The target is bacterial ribonuclease HII: MDVAFESPYWKKFQYICGVDEVGRGPLAGPVVAAAVIFDRYFEPSGILEQIDDSKALRHETRVLLSSEIKKQALSFSIAEISPEVIDEVNILQATFLAMNQAIEQLSPIPEFLLIDGNRFKTTLPIPFETVVKGDSKVFSIAAASIIAKVHRDNFMINLAERYPEYGFAQHFGYPTKAHIEAIKMFGRSKVHRKSFKLSCLGEK

Our starting binder is a nanobody: QLQLVESGGGLVQAGGSMRLSCAASGSIINYVMGWHRQAPGKQRELVAAIFKTVINYDDSVKGRFTISRDNTKNTVYLQMNSLKVEDTAVYYCARNKPTLLSQKYWGQGTQVTVSS

Predicted starting complex, target first:
Amino acid sequence: MDVAFESPYWKKFQYICGVDEVGRGPLAGPVVAAAVIFDRYFEPSGILEQIDDSKALRHETRVLLSSEIKKQALSFSIAEISPEVIDEVNILQATFLAMNQAIEQLSPIPEFLLIDGNRFKTTLPIPFETVVKGDSKVFSIAAASIIAKVHRDNFMINLAERYPEYGFAQHFGYPTKAHIEAIKMFGRSKVHRKSFKLSCLGEK
Amino acid sequence: QLQLVESGGGLVQAGGSMRLSCAASGSIINYVMGWHRQAPGKQRELVAAIFKTVINYDDSVKGRFTISRDNTKNTVYLQMNSLKVEDTAVYYCARNKPTLLSQKYWGQGTQVTVSS
């Protein structure tokens, strides 16, 4: 994957930020967003040439790429929005909150945003463009996707130590058969999204 | 509760200059600060916004207006040059966190009148 998508924007902007999220679907844990800035006219080399959609990569490759992205990026930021906040506002607004929090924490602050998906809202005075399937088209969005995924996976592995009965280290909070059976047996924990109703358990 | 107090408005001849100030009762450092205006019979519209080093202006004021801030005084400024009759409005200061769910706080406004 190359930086052909970013190249025209670097003619106008020095600090261009790619943004993506992970964790909209899980029954437990946070939604996570990452925001990444590479140097103007950045040229990917070595393992970074293998960057692809985070969902298509093997776990071991994602971990190596995440480490290398963090070394070679000009700046990156990660933000988490808790299950409690997700329950208060809904998953779409929580996703926008995570993205905005990641962006506002960057140094330098970006001059243009490339956002994965088809919807975004911000109160920041920064121009943006949404890119459908941006994690397969935009190098900085793909990098953000990898960082966010590795971060959230590690977060859920650590939660498994505190809540061993749910299997978070295997399914990362997603609604697998094993996860749903654990909820049926033990009830929801403090880290579950109470607003995510399970019709298969008769919840309304 | 946060208070925003605008000052510096008044009557000015077309082509003239004016500086508005907005004193906040709390920190402005990690907030989006903005100037909005509302002309008679129109909706309130964004004029300028600042967050850290990033600034955005409405097209109608680019090159004529400058937003700035002093974080130690918790104050935001709007320098208005080359004023036109069309700039006549009530000017409001606003503060919000950069999150979508934060409440936007408004000052009471200051009248700017540009005479021909």

Every structure and binding effect here is computed, not measured, and may be mistaken.

## Asn56 to Pro

We begin in the binder's CDR2, numbering sequentially along each chain, with Asn56 to Pro. Predicted affinity is lower. Neither design can be placed reliably on the target, so contacts cannot tell us why. The starting sequence remains our template, the best design so far.

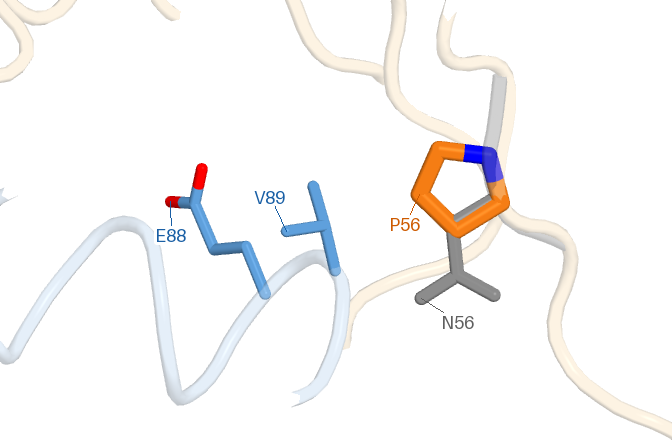
Asn56 to Pro near target Glu88 and Val89, with the old binder overlaid on the new pose, the old side chain gray, the new one orange and target residues blue. Throughout, dashed lines are the polar contacts of just the one model drawn; the text follows the consensus of the predictions, so the two can differ.

## Leu100 to Val

In CDR3, Leu100 to Val is disfavored by the calculation. Valine is shorter and branches closer to the backbone, but with the binding mode uncertain before and after, we cannot tie that to any contact.

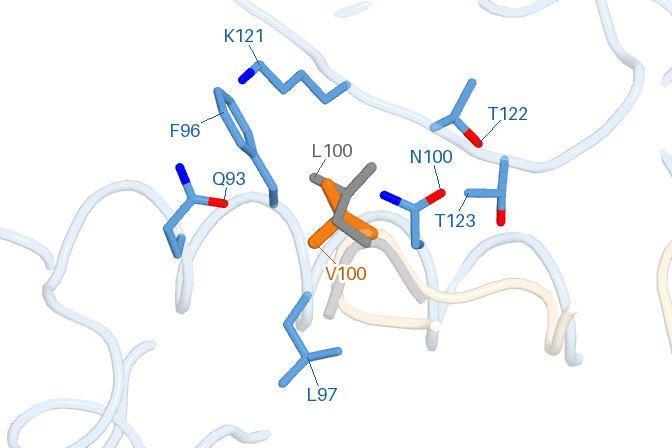
Leu100 to Val, with target residues including Phe96, Leu97 and Asn100.

## Leu101 to Pro

One residue along, Leu101 to Pro reduces predicted binding. Proline restricts the loop's backbone, yet the nanobody still has no well-defined place on the target. We keep the starting template.

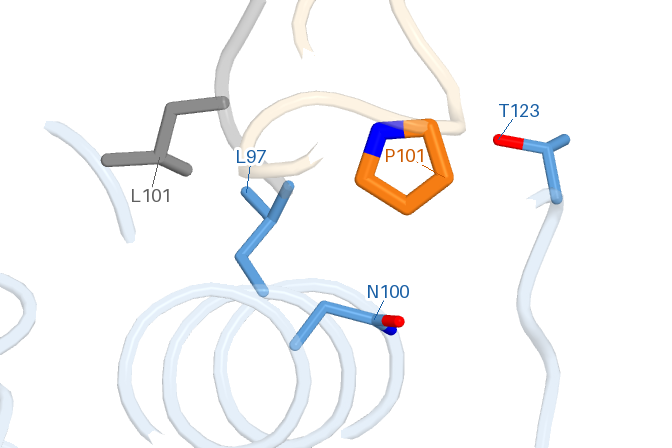
Leu101 to Pro near target Leu97, Asn100 and Thr123, with the old binder overlaid on the new pose.

## Thr99 to Ser

Now take Thr99 to Ser, also in CDR3. Predicted affinity increases greatly, and for the first time we have a credible complex. Ser99 rests against target Gln101 and hydrogen-bonds to target Glu104, both in a helix.

Serine keeps threonine's hydroxyl and drops its methyl group, which may let the hydroxyl approach the glutamate without crowding. This variant becomes the template.

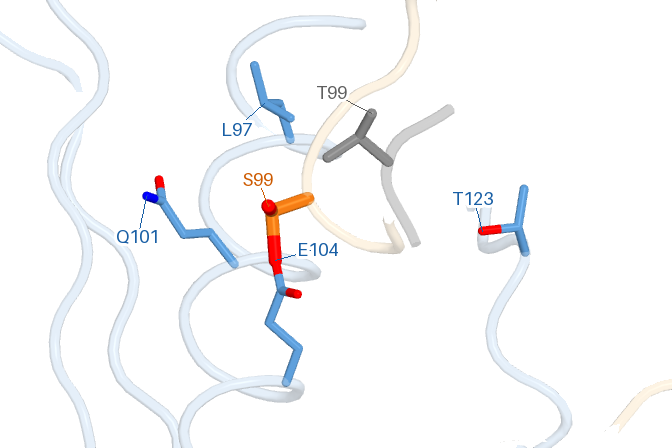
Thr99 to Ser, with target Leu97, Gln101, Glu104 and Thr123.

## Leu100 to Phe

With Leu100 to Phe, predicted binding is essentially unchanged. The leucine only grazes target Leu97, whereas the aromatic ring lies against target Gln93, Phe96, Leu97, Asn100 and Lys121. Notice that a broader contact need not mean a better design; the contacts do not reveal what offsets it. We keep leucine.

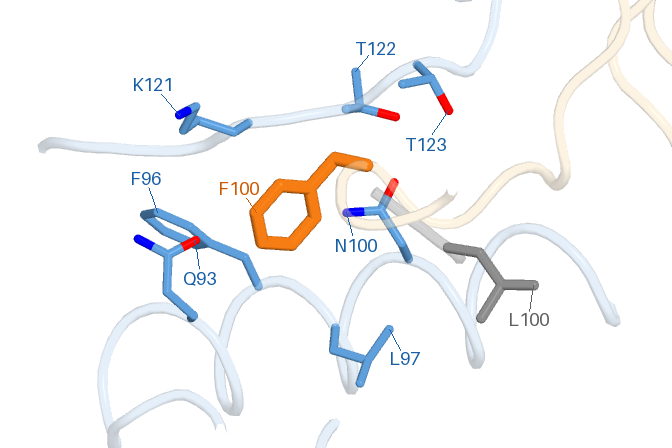
Leu100 to Phe near target Gln93, Phe96, Leu97, Asn100 and Lys121, with the old binder overlaid on the new pose.

## Pro98 to Tyr

On the other side of the serine, Pro98 to Tyr makes predicted affinity much lower. The proline sits against target Glu104 and Leu124; with tyrosine, the placement of the whole binder becomes uncertain. Proline may supply both a compact contact and a backbone shape that positions its neighbor Ser99.

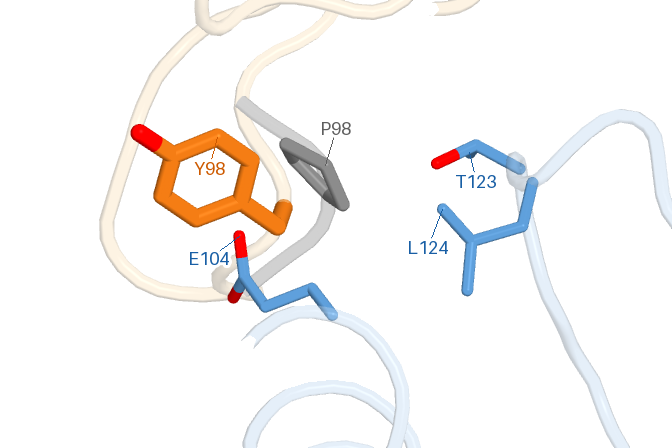
Pro98 to Tyr, overlaid on the template's pose, with target Glu104, Thr123 and Leu124.

## Pro98 to His

What about Pro98 to His? It is strongly disfavored by the calculation. The proline's fit against target Glu104 and Leu124 again gives way to an unreliable complex. Histidine is smaller than tyrosine, but neither restrains the backbone as proline does, which may be their shared problem.

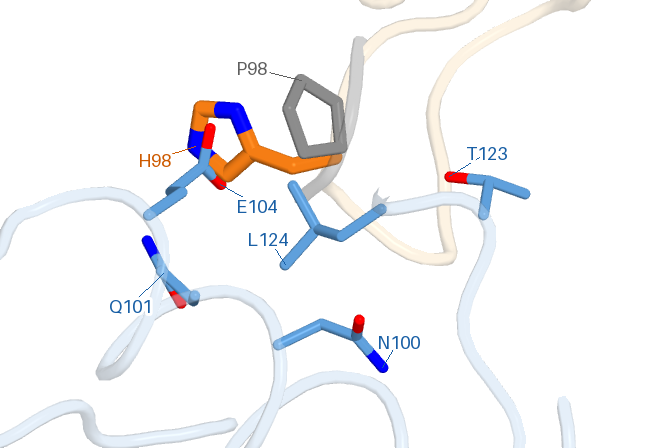
Pro98 to His, overlaid on the template's pose, with target residues including Glu104 and Leu124.

## Leu101 to Pro, with Ser99

We return to Leu101 to Pro, now on the template carrying Ser99. Predicted affinity is higher. Proline keeps the contact that leucine makes with target Leu97, and binder Ser99 gains a contact with target Asn100.

A stiffer loop plausibly seats the serine better against the helix. The same substitution is disfavored alongside Thr99, so its effect depends on the surrounding sequence. We carry Pro101 forward.

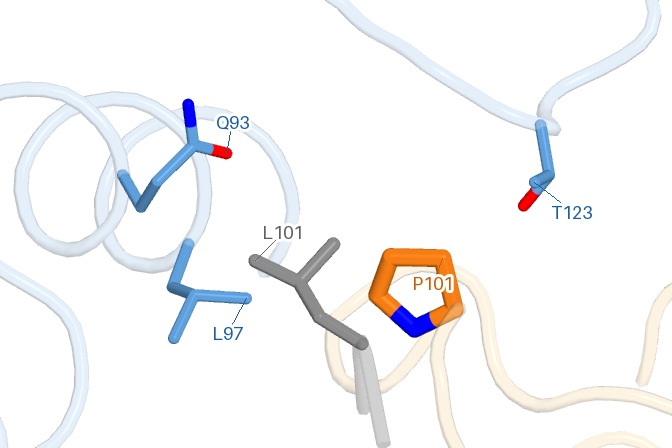
Leu101 to Pro, with target Gln93, Leu97 and Thr123.

## Ile50 to Val

Back in CDR2, Ile50 to Val leaves predicted binding about the same. Both side chains just brush target Pro125. Valine preserves the branched, hydrophobic character, and the missing carbon seems to matter little. The template keeps isoleucine.

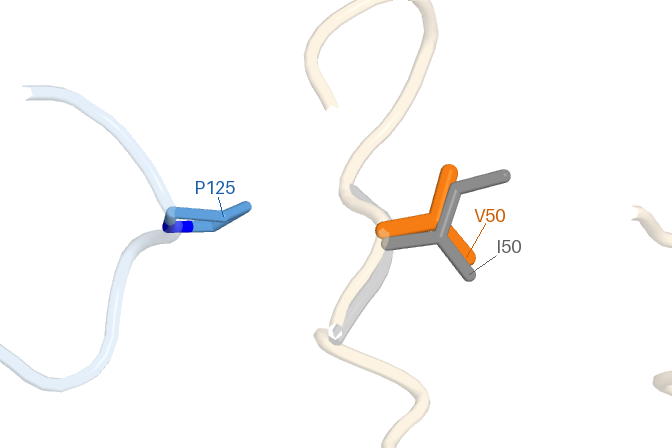
Ile50 to Val beside target Pro125.

## Leu100 to Val, with Ser99 and Pro101

We revisit Leu100 to Val on the current template, and predicted affinity decreases. Neither residue makes a persistent contact with the target, but neighboring Ser99 loses its contact with target Asn100. The effect is probably indirect: valine's branching near the backbone may alter the loop's shape. Leucine and the previously tolerated phenylalanine both branch farther out.

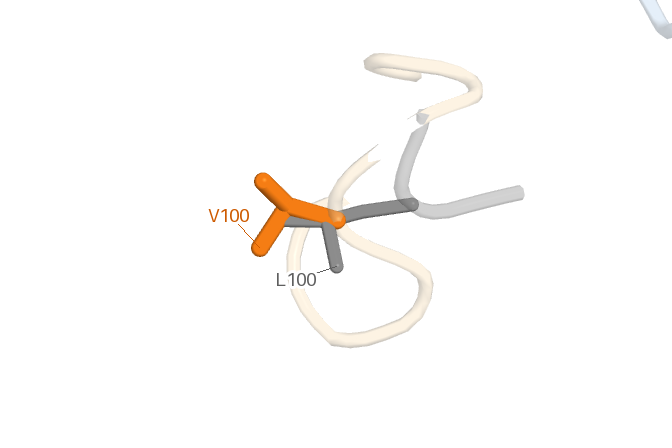
Leu100 to Val, with no target residue near enough to draw.

## Ile50 to Lys

Next comes Ile50 to Lys, for which predicted binding is sharply reduced. Isoleucine only skims target Pro125, yet with lysine the binder has no dependable placement. So light a contact hardly explains the loss. Since valine is tolerated, a long, charged side chain may disturb the local structure of CDR2.

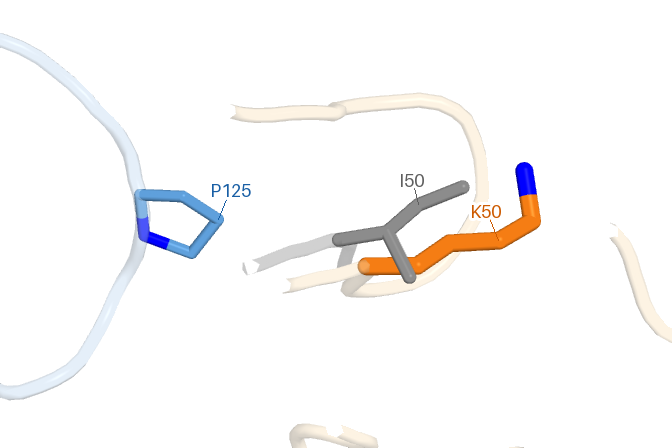
Ile50 to Lys beside target Pro125.

## Pro98 to Val

In CDR3, Pro98 to Val gives a far lower predicted affinity. Valine retains the contacts with target Glu104 and Leu124, adds target Asn100 and Thr123, and makes a backbone hydrogen bond to Glu104. Binder Lys97 also comes against that glutamate.

But binder Ser99 loses both its contact with target Asn100 and its own backbone hydrogen bond to Glu104. Together with the tyrosine and histidine variants, this suggests that proline matters for the loop geometry it maintains.

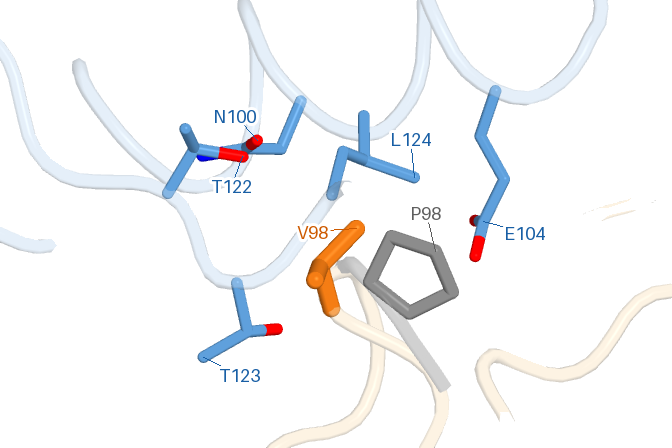
Pro98 to Val, with target Asn100, Glu104, Thr122, Thr123 and Leu124.

## Ser99 to Asp

The substitution Ser99 to Asp is heavily disfavored by the calculation. Serine touches target Asn100 and Gln101 and hydrogen-bonds to target Glu104 through both backbone and side chain. With aspartate, no convincing complex forms. We have replaced a hydrogen-bond donor with a negative charge that the glutamate would likely repel.

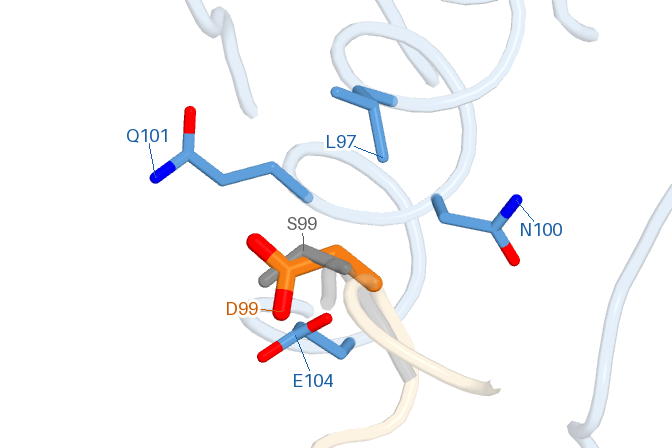
Ser99 to Asp, overlaid on the template's pose, with target Leu97, Asn100, Gln101 and Glu104.

## Ser99 to Met

With Ser99 to Met, predicted affinity decreases steeply. The arrangement around target Glu104 gives way to an uncertain binding mode. Methionine is uncharged, but it is long and lacks a hydroxyl. Taking threonine and aspartate into account, we can infer that this position needs both very small size and a hydrogen-bond donor.

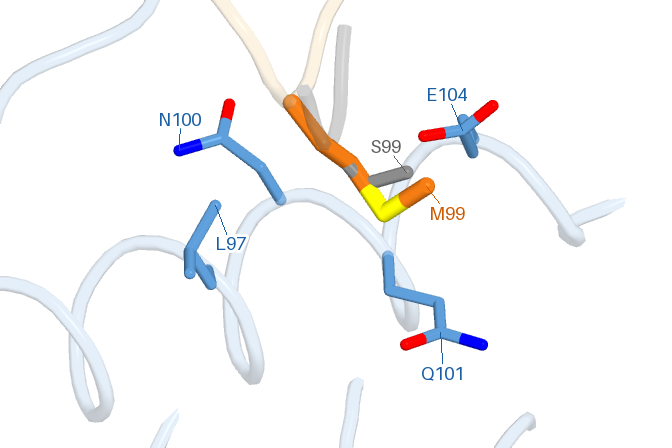
Ser99 to Met, with target Leu97, Asn100, Gln101 and Glu104.

## Ala49 to Met

Moving to CDR2, Ala49 to Met greatly reduces predicted binding. Alanine's methyl group lies against Pro125 in a target loop, and the methionine variant cannot be positioned with confidence. Both side chains are nonpolar, so the likely difficulty is a lack of room.

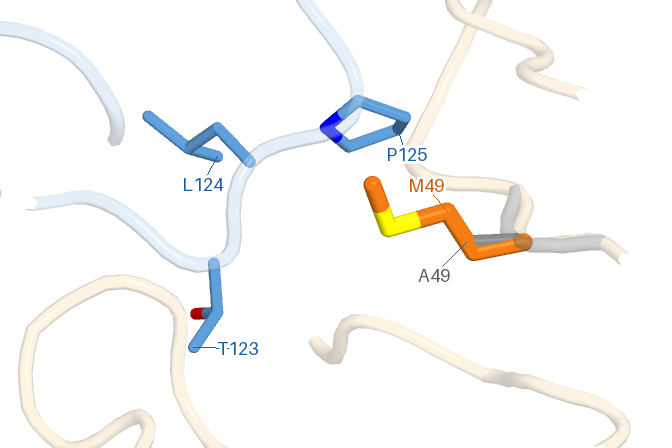
Ala49 to Met, overlaid on the template's pose, with target Thr123, Leu124 and Pro125.

## Val54 to Asn

For Val54 to Asn, also in CDR2, predicted affinity is much lower. Valine nestles against target Ile109, Pro125 and Ile126, while the variant has no trustworthy placement. Those target residues form a hydrophobic patch, where an amide would presumably give up water without finding good hydrogen-bond partners.

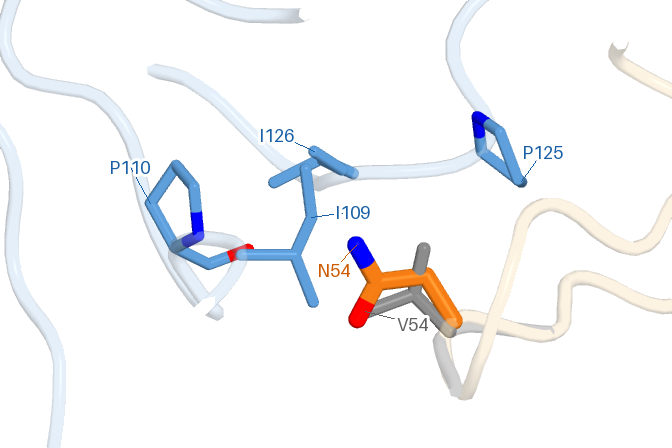
Val54 to Asn, overlaid on the template's pose, with target Ile109, Pro110, Pro125 and Ile126.

## Gln103 to Glu

In CDR3, Gln103 to Glu improves predicted binding. Neither side chain is in sustained contact with the target, so direct contacts do not explain the gain. The added negative charge might influence the loop or longer-range electrostatics, but that is conjecture. Glu103 joins the template.

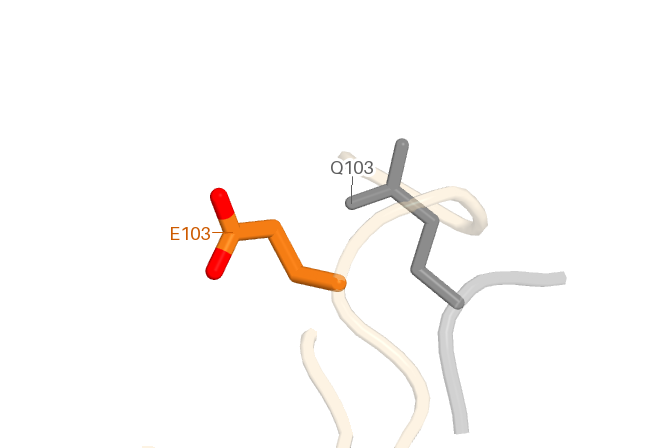
Gln103 to Glu, with no target residue near enough to draw.

## What the predictions favor

The best design overall combines Thr99 to Ser, Leu101 to Pro and Gln103 to Glu: QLQLVESGGGLVQAGGSMRLSCAASGSIINYVMGWHRQAPGKQRELVAAIFKTVINYDDSVKGRFTISRDNTKNTVYLQMNSLKVEDTAVYYCARNKPSLPSEKYWGQGTQVTVSS

Its predicted affinity is far higher than that of the starting nanobody, though confidence in the modelled interface is moderate.

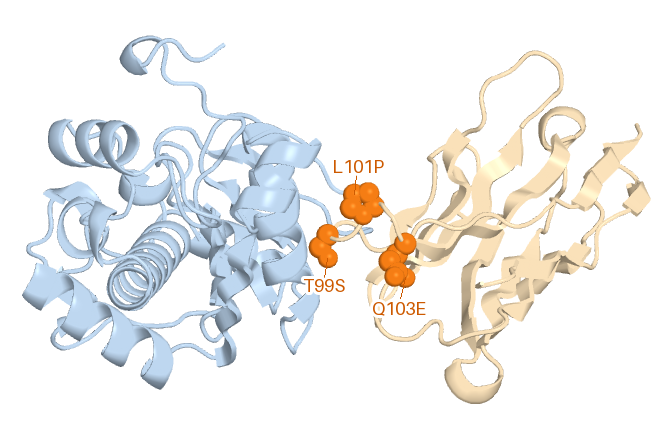
The final complex, with the target pale blue, the binder pale orange and the side chains that differ from the start as orange spheres.

So what does this target want? Along its helix, the predictions favor a compact, restrained CDR3. Binder Ser99 offers a small hydroxyl side chain and a backbone hydrogen bond to target Glu104. Binder Pro98 spans target Asn100, Glu104, Thr123 and Leu124, and, once the serine is present, proline at binder position 101 is preferred against target Leu97. Glutamate is favored over glutamine at binder position 103, for reasons the contacts leave open.

On the target's loops, the predictions favor closely fitting nonpolar side chains from CDR2: a small Ala49 against target Pro125, Val54 on the patch formed by target Ile109, Pro125 and Ile126, and isoleucine or valine at binder position 50. Binder Val32, Phe51 and Asn56 also surround Pro125, while binder Lys52 hydrogen-bonds to the backbone of target Glu104 and binder Asn96 to target Thr123. No variant tests those contacts in this binding mode.

The calculations argue against replacing binder Pro98, adding bulk at binder positions 49 or 99, and placing an acid at 99, lysine at 50, asparagine at 54 or valine at 100. Above all, they favor keeping the serine seated against target Glu104 and the hydrophobic patch covered, rather than simply adding contacts.